The target is the sulfur carrier protein ThiS from a Bacteroidota bacterium.

Target sequence: MIEVDVNQQRHSIEDGTTLENLLVKLMPQGTVGIAVALNDVVVPRSQWSTTHLAHNDKVLLIRATRGG

Starting minibinder: SNEMDITISKENYELLKEFARKQGKNEIAFIAPVGDEGIIFFAEKEDNGILTLKSVNPKVPDIKAKIIEETDEFVRFRILDADILAPYLRFAQ

Predicted starting complex, target first:
């Protein structure tokens, strides 16, 4: 188990967790329109499945909703 | 119409402001859905309430937007030149 911060809240996750694994768990409504930053660096969607999380990583997850 | 409205929860807006601060930018940041991706923009300057917004991705063009509504629950932005983002909409396909 490792611990990471997601939007400044502590989460305990399994070793070997990728950004994609984390996002599927945290965002059950889907990941459309989400931006992710890892340790203050934006991670494009194409890299989520190959980006592994480490202990004390900081993750920012932000969703925008179009129009009304 | 070239305009597109984007709503950001107040909680997410405050997180974006903190992120902008960590990037050494002004504390005005914005996110727009482009295809399946969310693209973060930082305000570079403001003129008569119109923000010039720049992405950290150099391939994403600068856009113009203004804040049209701000409450305790959300902030709503109006992108004034949304057609400039049209080439990136195919990322969702």
């Amino acid at each position: 188990m490792i611990e990471v911060d997601v939007n400044q809240q502590r989460h305990s996750i399994e070793d070997g967790t990728t950004l994609e694994n984390l996002l599927v768990k945290l965002m059950p409504q889907g990941t459309v329109g989400i931006a992710v930053a890892l340790n203050d660096v934006v991670v494009p969607r194409s890299q989520w499945s190959t980006t592994h999380l480490a202990h004390n990583d900081k993750v920012l997850l932000i969703r925008a909703t179009r129009g009304g | 119409s070239n305009e597109m409205d984007i709503t950001i929860s107040k909680e997410n807006y405050e997180l974006l402001k903190e992120f902008a601060r960590k990037q050494g930018k002004n504390e005005i940041a914005f996110i727009a859905p482009v295809g399946d991706e969310g693209i973060i923009f930082f305000a570079e300057k403001e003129d008569n309430g119109i923000l010039t917004l720049k992405s950290v991705n150099p391939k994403v063009p600068d856009i113009k937007a203004k804040i049209i509504e701000e409450t305790d629950e959300f902030v709503r932005f109006r992108i004034l030149d949304a057609d400039i983002l049209a080439p990136y909409l195919r990322f969702a396909q």

Every structure and binding effect described here is computed, and none is measured.

Q: Will Lys22Glu/Gln23Tyr/Ile31His/Ala32Gly let the binder engage the target more strongly?

A: No, far less strongly by prediction, so the starting design remains the incumbent. There, binder Lys22 and Gln23 bond with target Asp40, while binder Ile31 rests against target Ala35, Ile62 and Ala64. The variant cannot be placed reliably. An acid facing Asp40 and a polar ring on a nonpolar patch are both plausible causes.

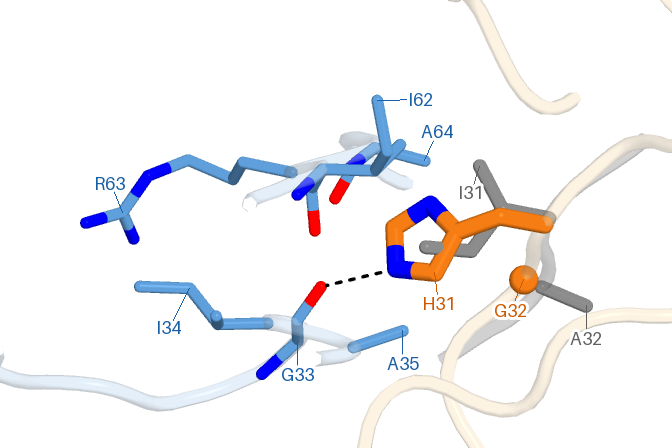
Ile31His and Ala32Gly near target Ala35, Ile62 and Ala64, with old side chains gray, new ones orange and target residues blue. In every panel, a dashed line is a polar contact in that particular model; some don't hold up in repeat predictions, and the text doesn't count them.

Q: How does binding shift, if at all, with Phe19Trp/Gln23Asp/Pro33Trp?

A: Predicted binding shifts sharply downward, again without a trustworthy structure. In the incumbent, binder Phe19 covers target Ala37, Asp40, Val42 and Leu60, and binder Pro33 meets target Arg66. The tryptophans may be too bulky, and the new aspartate may repel target Asp40.

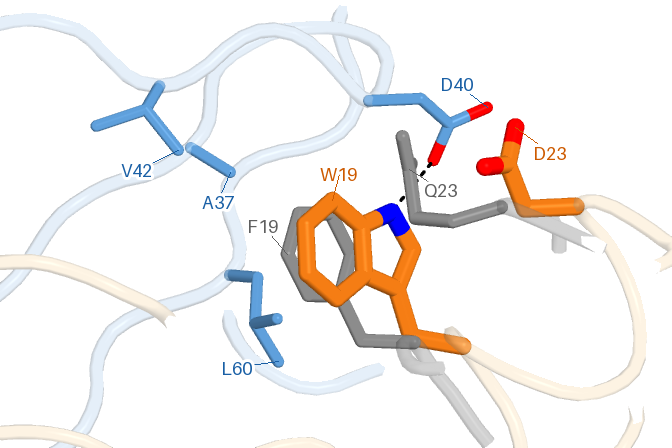
Phe19Trp and Gln23Asp beside target Ala37, Asp40, Val42 and Leu60.

Q: Is the Ile31Val variant a stronger or weaker binder than the incumbent?

A: Stronger, as modelled, and it becomes the incumbent. From the binder's second strand, valine touches target Ala35, Ile62 and Ala64 just as isoleucine does. The contacts alone do not explain the gain, though one carbon fewer may ease a tight fit.

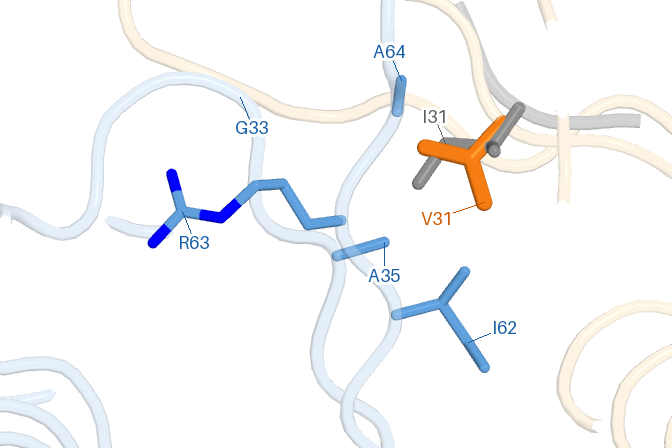
Ile31Val facing target Ala35, Ile62 and Ala64.

Q: Is it true that Met4Phe/Phe19Tyr/Asp36Gln/Glu37Thr would leave binding unaffected?

A: No, computed binding drops steeply. Binder position 19 loses target Val42, position 36 loses its backbone pairing with target Gly33, and position 37 loses its hydrogen bond to the backbone of target Arg45. Binder Phe4 keeps methionine's contact with target Arg66. No single replacement can be blamed.

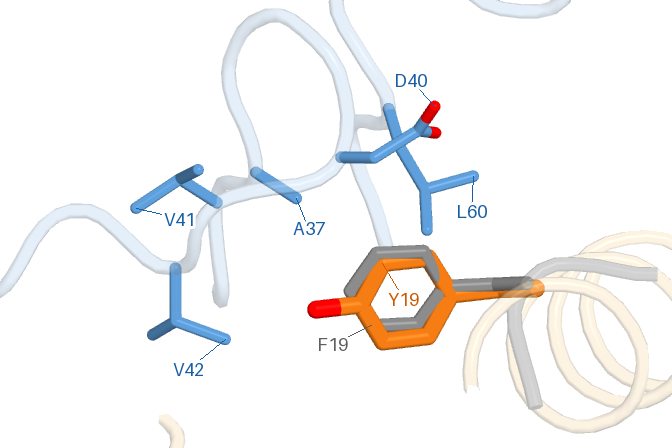
Phe19Tyr among target Ala37, Asp40, Val42 and Leu60.

Q: Which better describes the Gly38Pro variant: a stronger binder than the incumbent, or a weaker one?

A: A much weaker one, by prediction. Gly38, in the binder's third strand, pairs backbone to backbone with target Ile34. Proline instead leans on target Ala35, and the neighbouring bond from binder Asp36 to target Gly33 also goes. With a rigid ring and no amide hydrogen, proline probably disrupts this strand pairing.

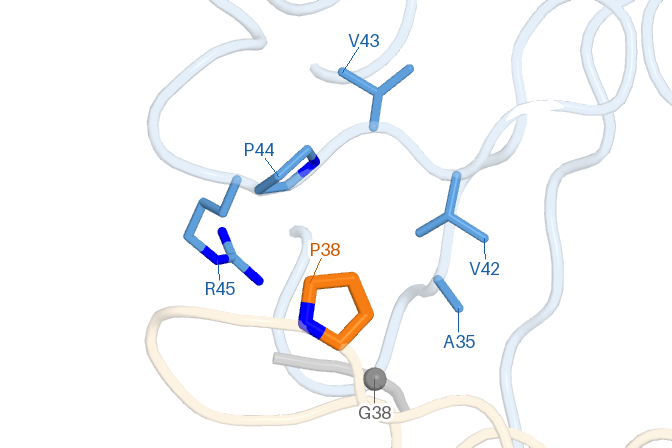
Gly38Pro near target Ala35, Val42 and Arg45, with the old binder laid onto the new pose.

Q: Will Leu16Phe/Glu18Asp/Val31Ala let the binder hold the target more strongly?

A: No, it is expected to hold far less strongly. Binder Phe16 extends to target Leu60 and Leu61, but Asp18 loses the hydrogen bond to target Gln8, and Ala31 keeps only target Ile62. Alanine may be too small for the patch that valine fills, although this step does not isolate it.

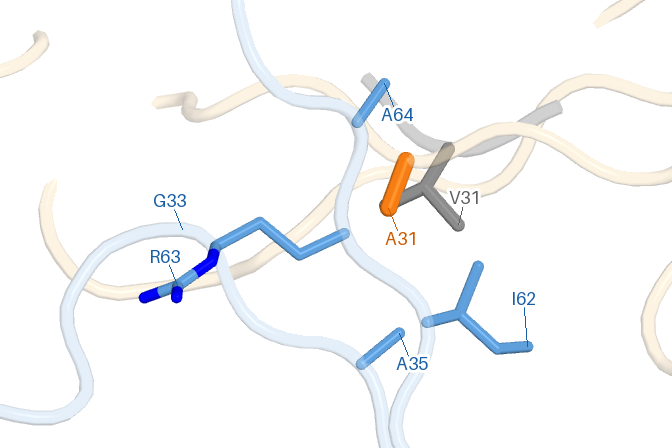
Val31Ala opposite target Ala35, Ile62 and Ala64.

Q: Can you tell how binding shifts with Asn12Gln/Val31Ile/Glu37Asp?

A: It shifts downward in the prediction. Binder Gln12 gains a hydrogen bond to the backbone of target Arg63, while Asp37 trades the bond to target Arg45's backbone for a salt bridge with that residue. Restoring binder Ile31 also undoes an earlier gain, so the new polar contacts cannot be judged separately.

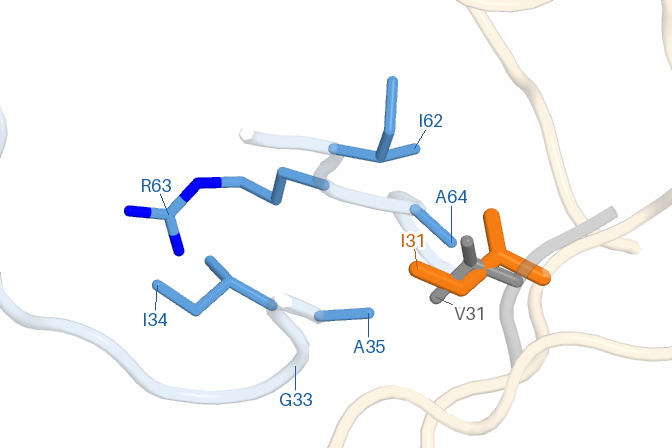
Val31Ile beside target Ala35, Ile62, Arg63 and Ala64.

Q: Does Glu37Pro make a stronger or weaker binder than the incumbent?

A: Weaker, as computed. Proline lies against target Arg45 and Trp48 but cannot reproduce glutamate's hydrogen bond to the Arg45 backbone. Binder Asp36 gains a salt bridge to that arginine and loses its pairing with target Gly33. Bonds to the target's backbone seem to matter more here than the added contacts.

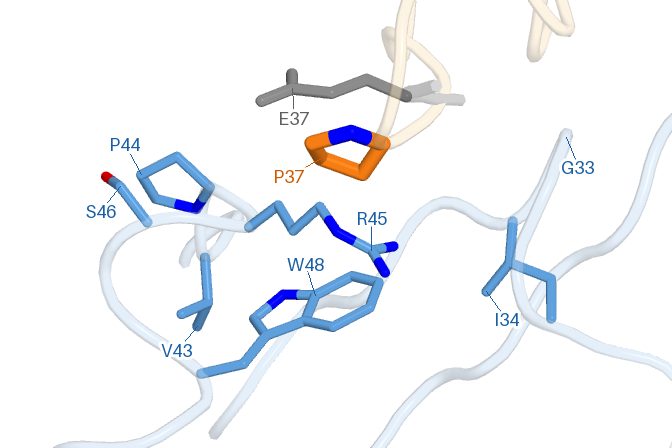
Glu37Pro near target Gly33, Arg45 and Trp48.

Q: Is it true that Met4Tyr/Asp5Leu/Ile6Phe/Arg76Leu would leave binding unchanged?

A: No, predicted binding drops. These positions face the target's tail. Binder Leu5 preserves the backbone bond to target Gly67, and Phe6 meets target Thr65 and Arg66. However, binder Tyr4 lets go of target Arg66, and Leu76 of target Gly68. More hydrophobic bulk may offer little along this polar stretch.

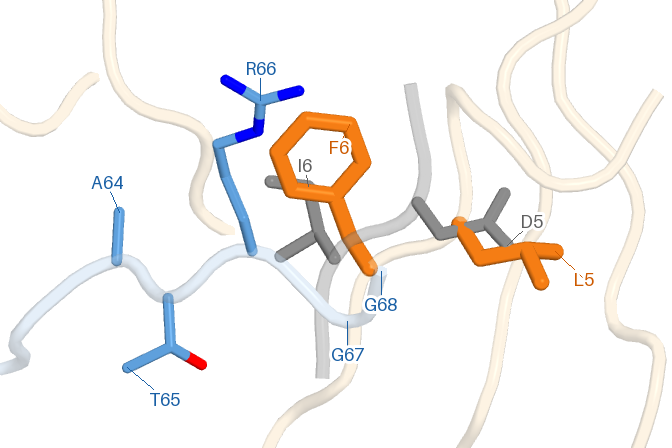
Ile6Phe and Asp5Leu along target Thr65, Arg66 and Gly67.

Q: Which describes Asp5Lys/Glu18Leu/Glu37Gln better: a stronger binder or a weaker one?

A: A weaker one, as modelled. Binder Lys5 keeps the backbone bond to target Gly67, but replacing the glutamates removes hydrogen bonds to target Gln8 and the backbone of target Arg45. The salt bridge from binder Lys22 to target Asp40 also disappears, leaving several possible causes.

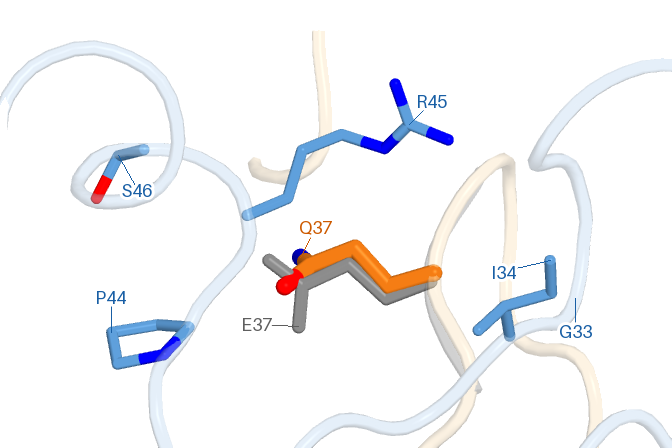
Glu37Gln next to target Gly33, Pro44 and Arg45.

Q: Will Asn12His let the binder engage the target more strongly?

A: Yes, more strongly by prediction, and His12 joins Val31 in the incumbent. In the binder's first helix, asparagine contacts only target Ile62. Histidine keeps that contact, lies against target Arg63 and hydrogen bonds to its backbone. The ring probably helps by offering a flat surface and a polar atom together.

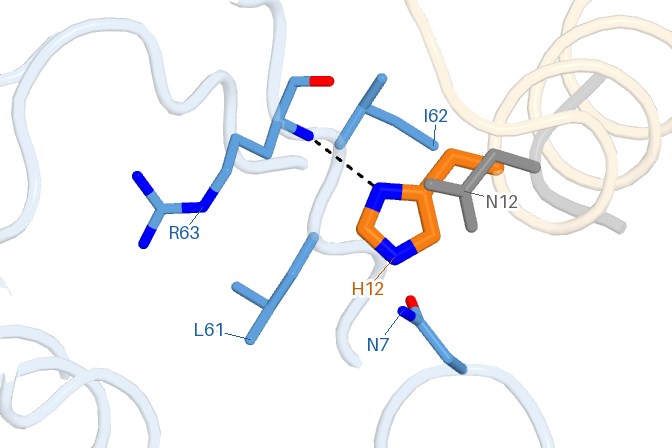
Asn12His beside target Ile62 and Arg63.

Q: How does binding shift, if at all, with Ala32Tyr?

A: Computed binding does not shift appreciably, so the incumbent keeps alanine. Neither side chain makes lasting contact with the target. Neighbours in a strand point opposite ways, so with binder Val31 facing the target, position 32 probably faces away.

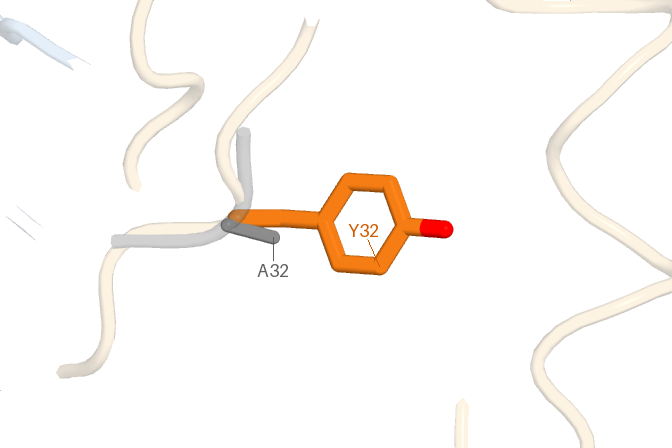
Ala32Tyr, with no target residue close enough to be drawn.

Q: Is Phe19Leu/Ala32Tyr/Ile79Val a stronger or weaker binder than the incumbent?

A: Stronger in the prediction, and all three replacements carry forward. Binder Leu19 gives up target Val42 but retains target Ala37, Asp40 and Leu60, while binder Tyr32 and Val79 stay off the interface. A better fit for leucine is plausible, but an indirect effect from the others cannot be excluded.

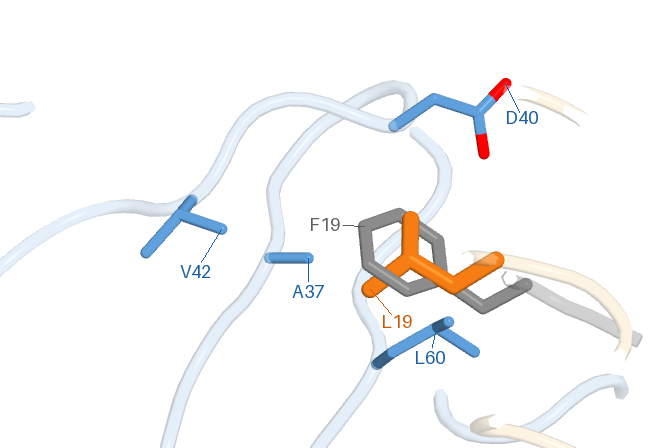
Phe19Leu facing target Ala37, Asp40, Val42 and Leu60.

Q: Is it true that Phe30Met/Ile40Phe/Ala86Glu/Phe91Ala would leave binding unaffected?

A: No, predicted binding rises, and this variant becomes the incumbent. In the binder's third strand, Ile40 reaches target Ala35 and Val42, and phenylalanine extends that coverage to target Val36, Ala37 and Ile62. Glu86, in the binder's second helix, adds a salt bridge to target Arg66. Binder positions 30 and 91 make no lasting target contact before or after. Fuller packing and charge pairing may both contribute.

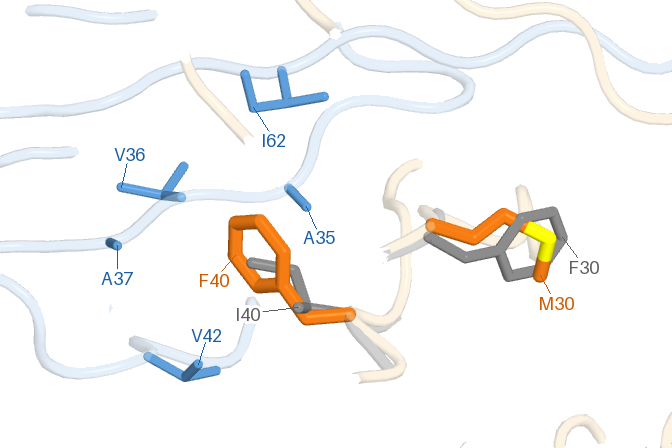
Ile40Phe and Phe30Met with target Ala35, Val36, Ala37, Val42 and Ile62.

Q: Which better describes Glu18Thr: a stronger binder than the incumbent, or a weaker one?

A: Neither; it is expected to bind about equally, and glutamate stays. Threonine loses the hydrogen bond from the binder's first helix to target Gln8. That bond appears to be worth little, perhaps because water can satisfy both partners.

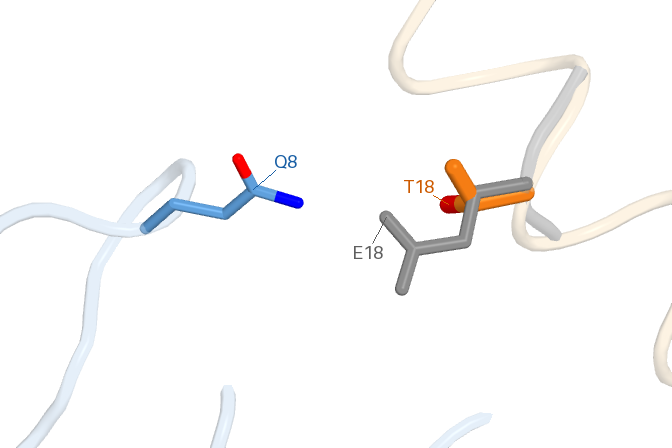
Glu18Thr near target Gln8.

Q: Will Phe42Tyr let the binder grip the target more strongly?

A: No, less strongly, as modelled. Binder Phe42 rests against target Val42, whereas tyrosine only grazes it. Binder Phe40 also loses target Ala37, Leu16 loses target Ile62, and Lys22 loses its salt bridge to target Asp40. The added hydroxyl may be hard to accommodate, unsettling the surrounding packing.

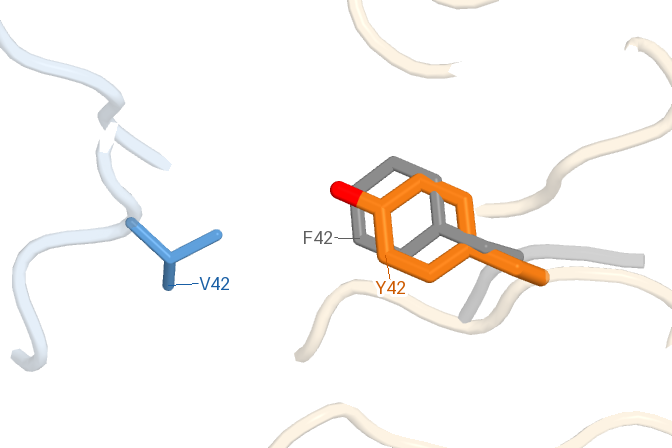
Phe42Tyr beside target Val42.

Q: Can you say how binding shifts with Glu18Ser/Val31Ile/Phe40His?

A: It shifts far downward in the prediction. Binder His40 merely brushes target Val42, abandoning the rest of phenylalanine's nonpolar patch, and binder Ile31 loses target Ile62. Binder Ser18 drops the bond to target Gln8, but threonine does that without evident cost, so suspicion falls on the other two replacements.

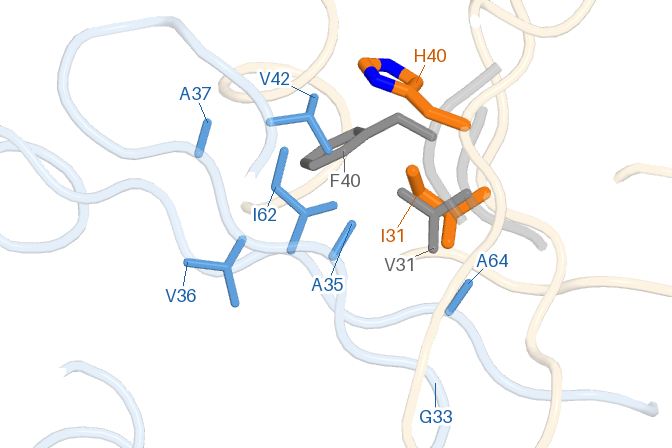
Val31Ile and Phe40His facing target Ala35, Val42, Ile62 and Ala64.

Q: Is the Glu37Val/Gly38Met/Phe40Ile variant stronger or weaker than the incumbent?

A: Far weaker, as computed. Binder Val37 loses all of glutamate's contacts with target Gly33, Arg45 and Trp48. Binder Met38 touches target Ile34 and its neighbours without glycine's backbone bond, and binder Ile40 retreats to target Ala35 and Val42. Both strand pairing and nonpolar coverage appear to suffer.

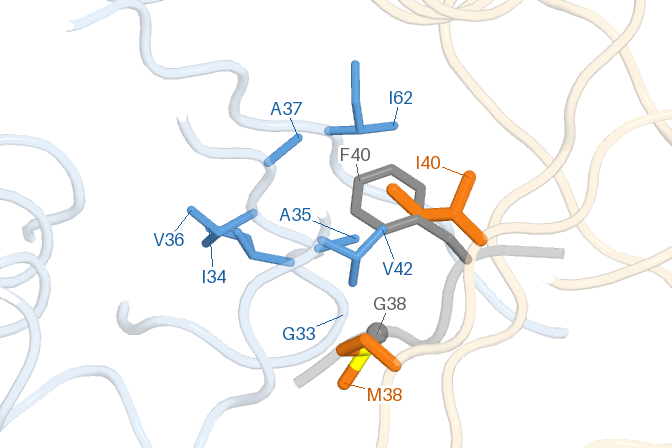
Phe40Ile and Gly38Met near target Gly33, Ile34, Ala35 and Val42.

Q: Is it true that Glu18Pro/Lys22Arg/Phe40Glu would leave binding as it is?

A: No, predicted binding drops greatly. Binder Arg22 preserves the salt bridge to target Asp40, but binder Glu40 reaches only target Ala35 and Val42, placing a charge against a nonpolar surface. Binder Pro18 loses target Gln8 and may distort its own helix. Either the charge or the proline could be responsible.

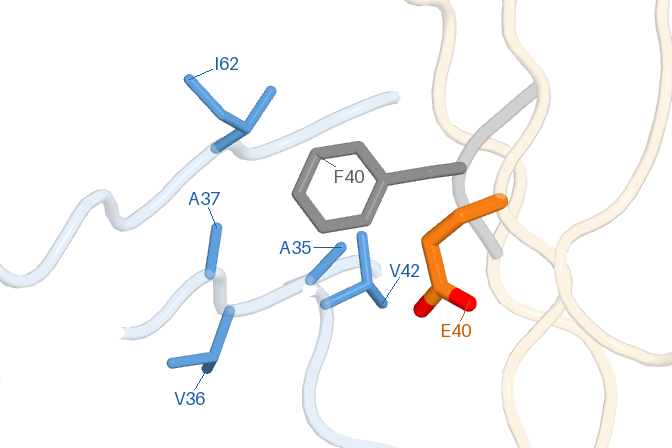
Phe40Glu opposite target Ala35, Ala37, Val42 and Ile62.

The best design is therefore the incumbent carrying Asn12His/Phe19Leu/Phe30Met/Ile31Val/Ala32Tyr/Ile40Phe/Ile79Val/Ala86Glu/Phe91Ala. Its interface is modelled with confidence, and it is predicted to bind far better than the starting design.

Final sequence: SNEMDITISKEHYELLKELARKQGKNEIAMVYPVGDEGIFFFAEKEDNGILTLKSVNPKVPDIKAKIIEETDEFVRFRVLDADILEPYLRAAQ

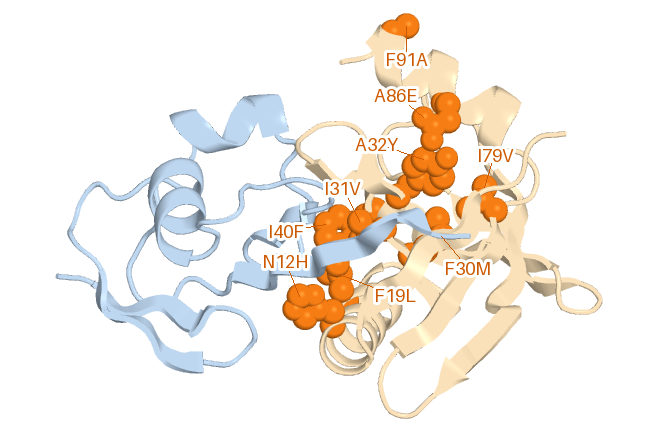
The whole final complex, with the target pale blue, the binder pale orange and side chains that differ from the start as orange spheres.

The predictions favor a binder that covers the target's nonpolar face, formed by Ala35, Ala37, Val42, Leu60, Ile62 and Ala64, with closely fitting hydrophobic side chains. On the binder, that means valine over isoleucine at 31 and phenylalanine over tyrosine at 42, each tested alone. Leu19 and Phe40 also appear to suit this face, though both arrive alongside other replacements.

Around that face, the predictions favor hydrogen bonds to the target's backbone: binder His12 to target Arg63, binder Glu37 to target Arg45, and binder Gly38 to target Ile34. The binder's first strand pairs with target Thr65 and Gly67, while binder Lys22 and Glu86 offer opposite charges to target Asp40 and Arg66, although the separate worth of these contacts is untested. Binder position 18 tolerates threonine, and 32 tolerates tyrosine.

The designs predicted to fare poorly suggest what to avoid in the binder: replacing Gly38 or Glu37, putting polar or charged side chains at 31 or 40, shrinking 31 to alanine, and using rings larger than phenylalanine's at 19. The warnings about 37 and 38 are the firmest, since proline is tested alone at each, while the others rest on combined replacements.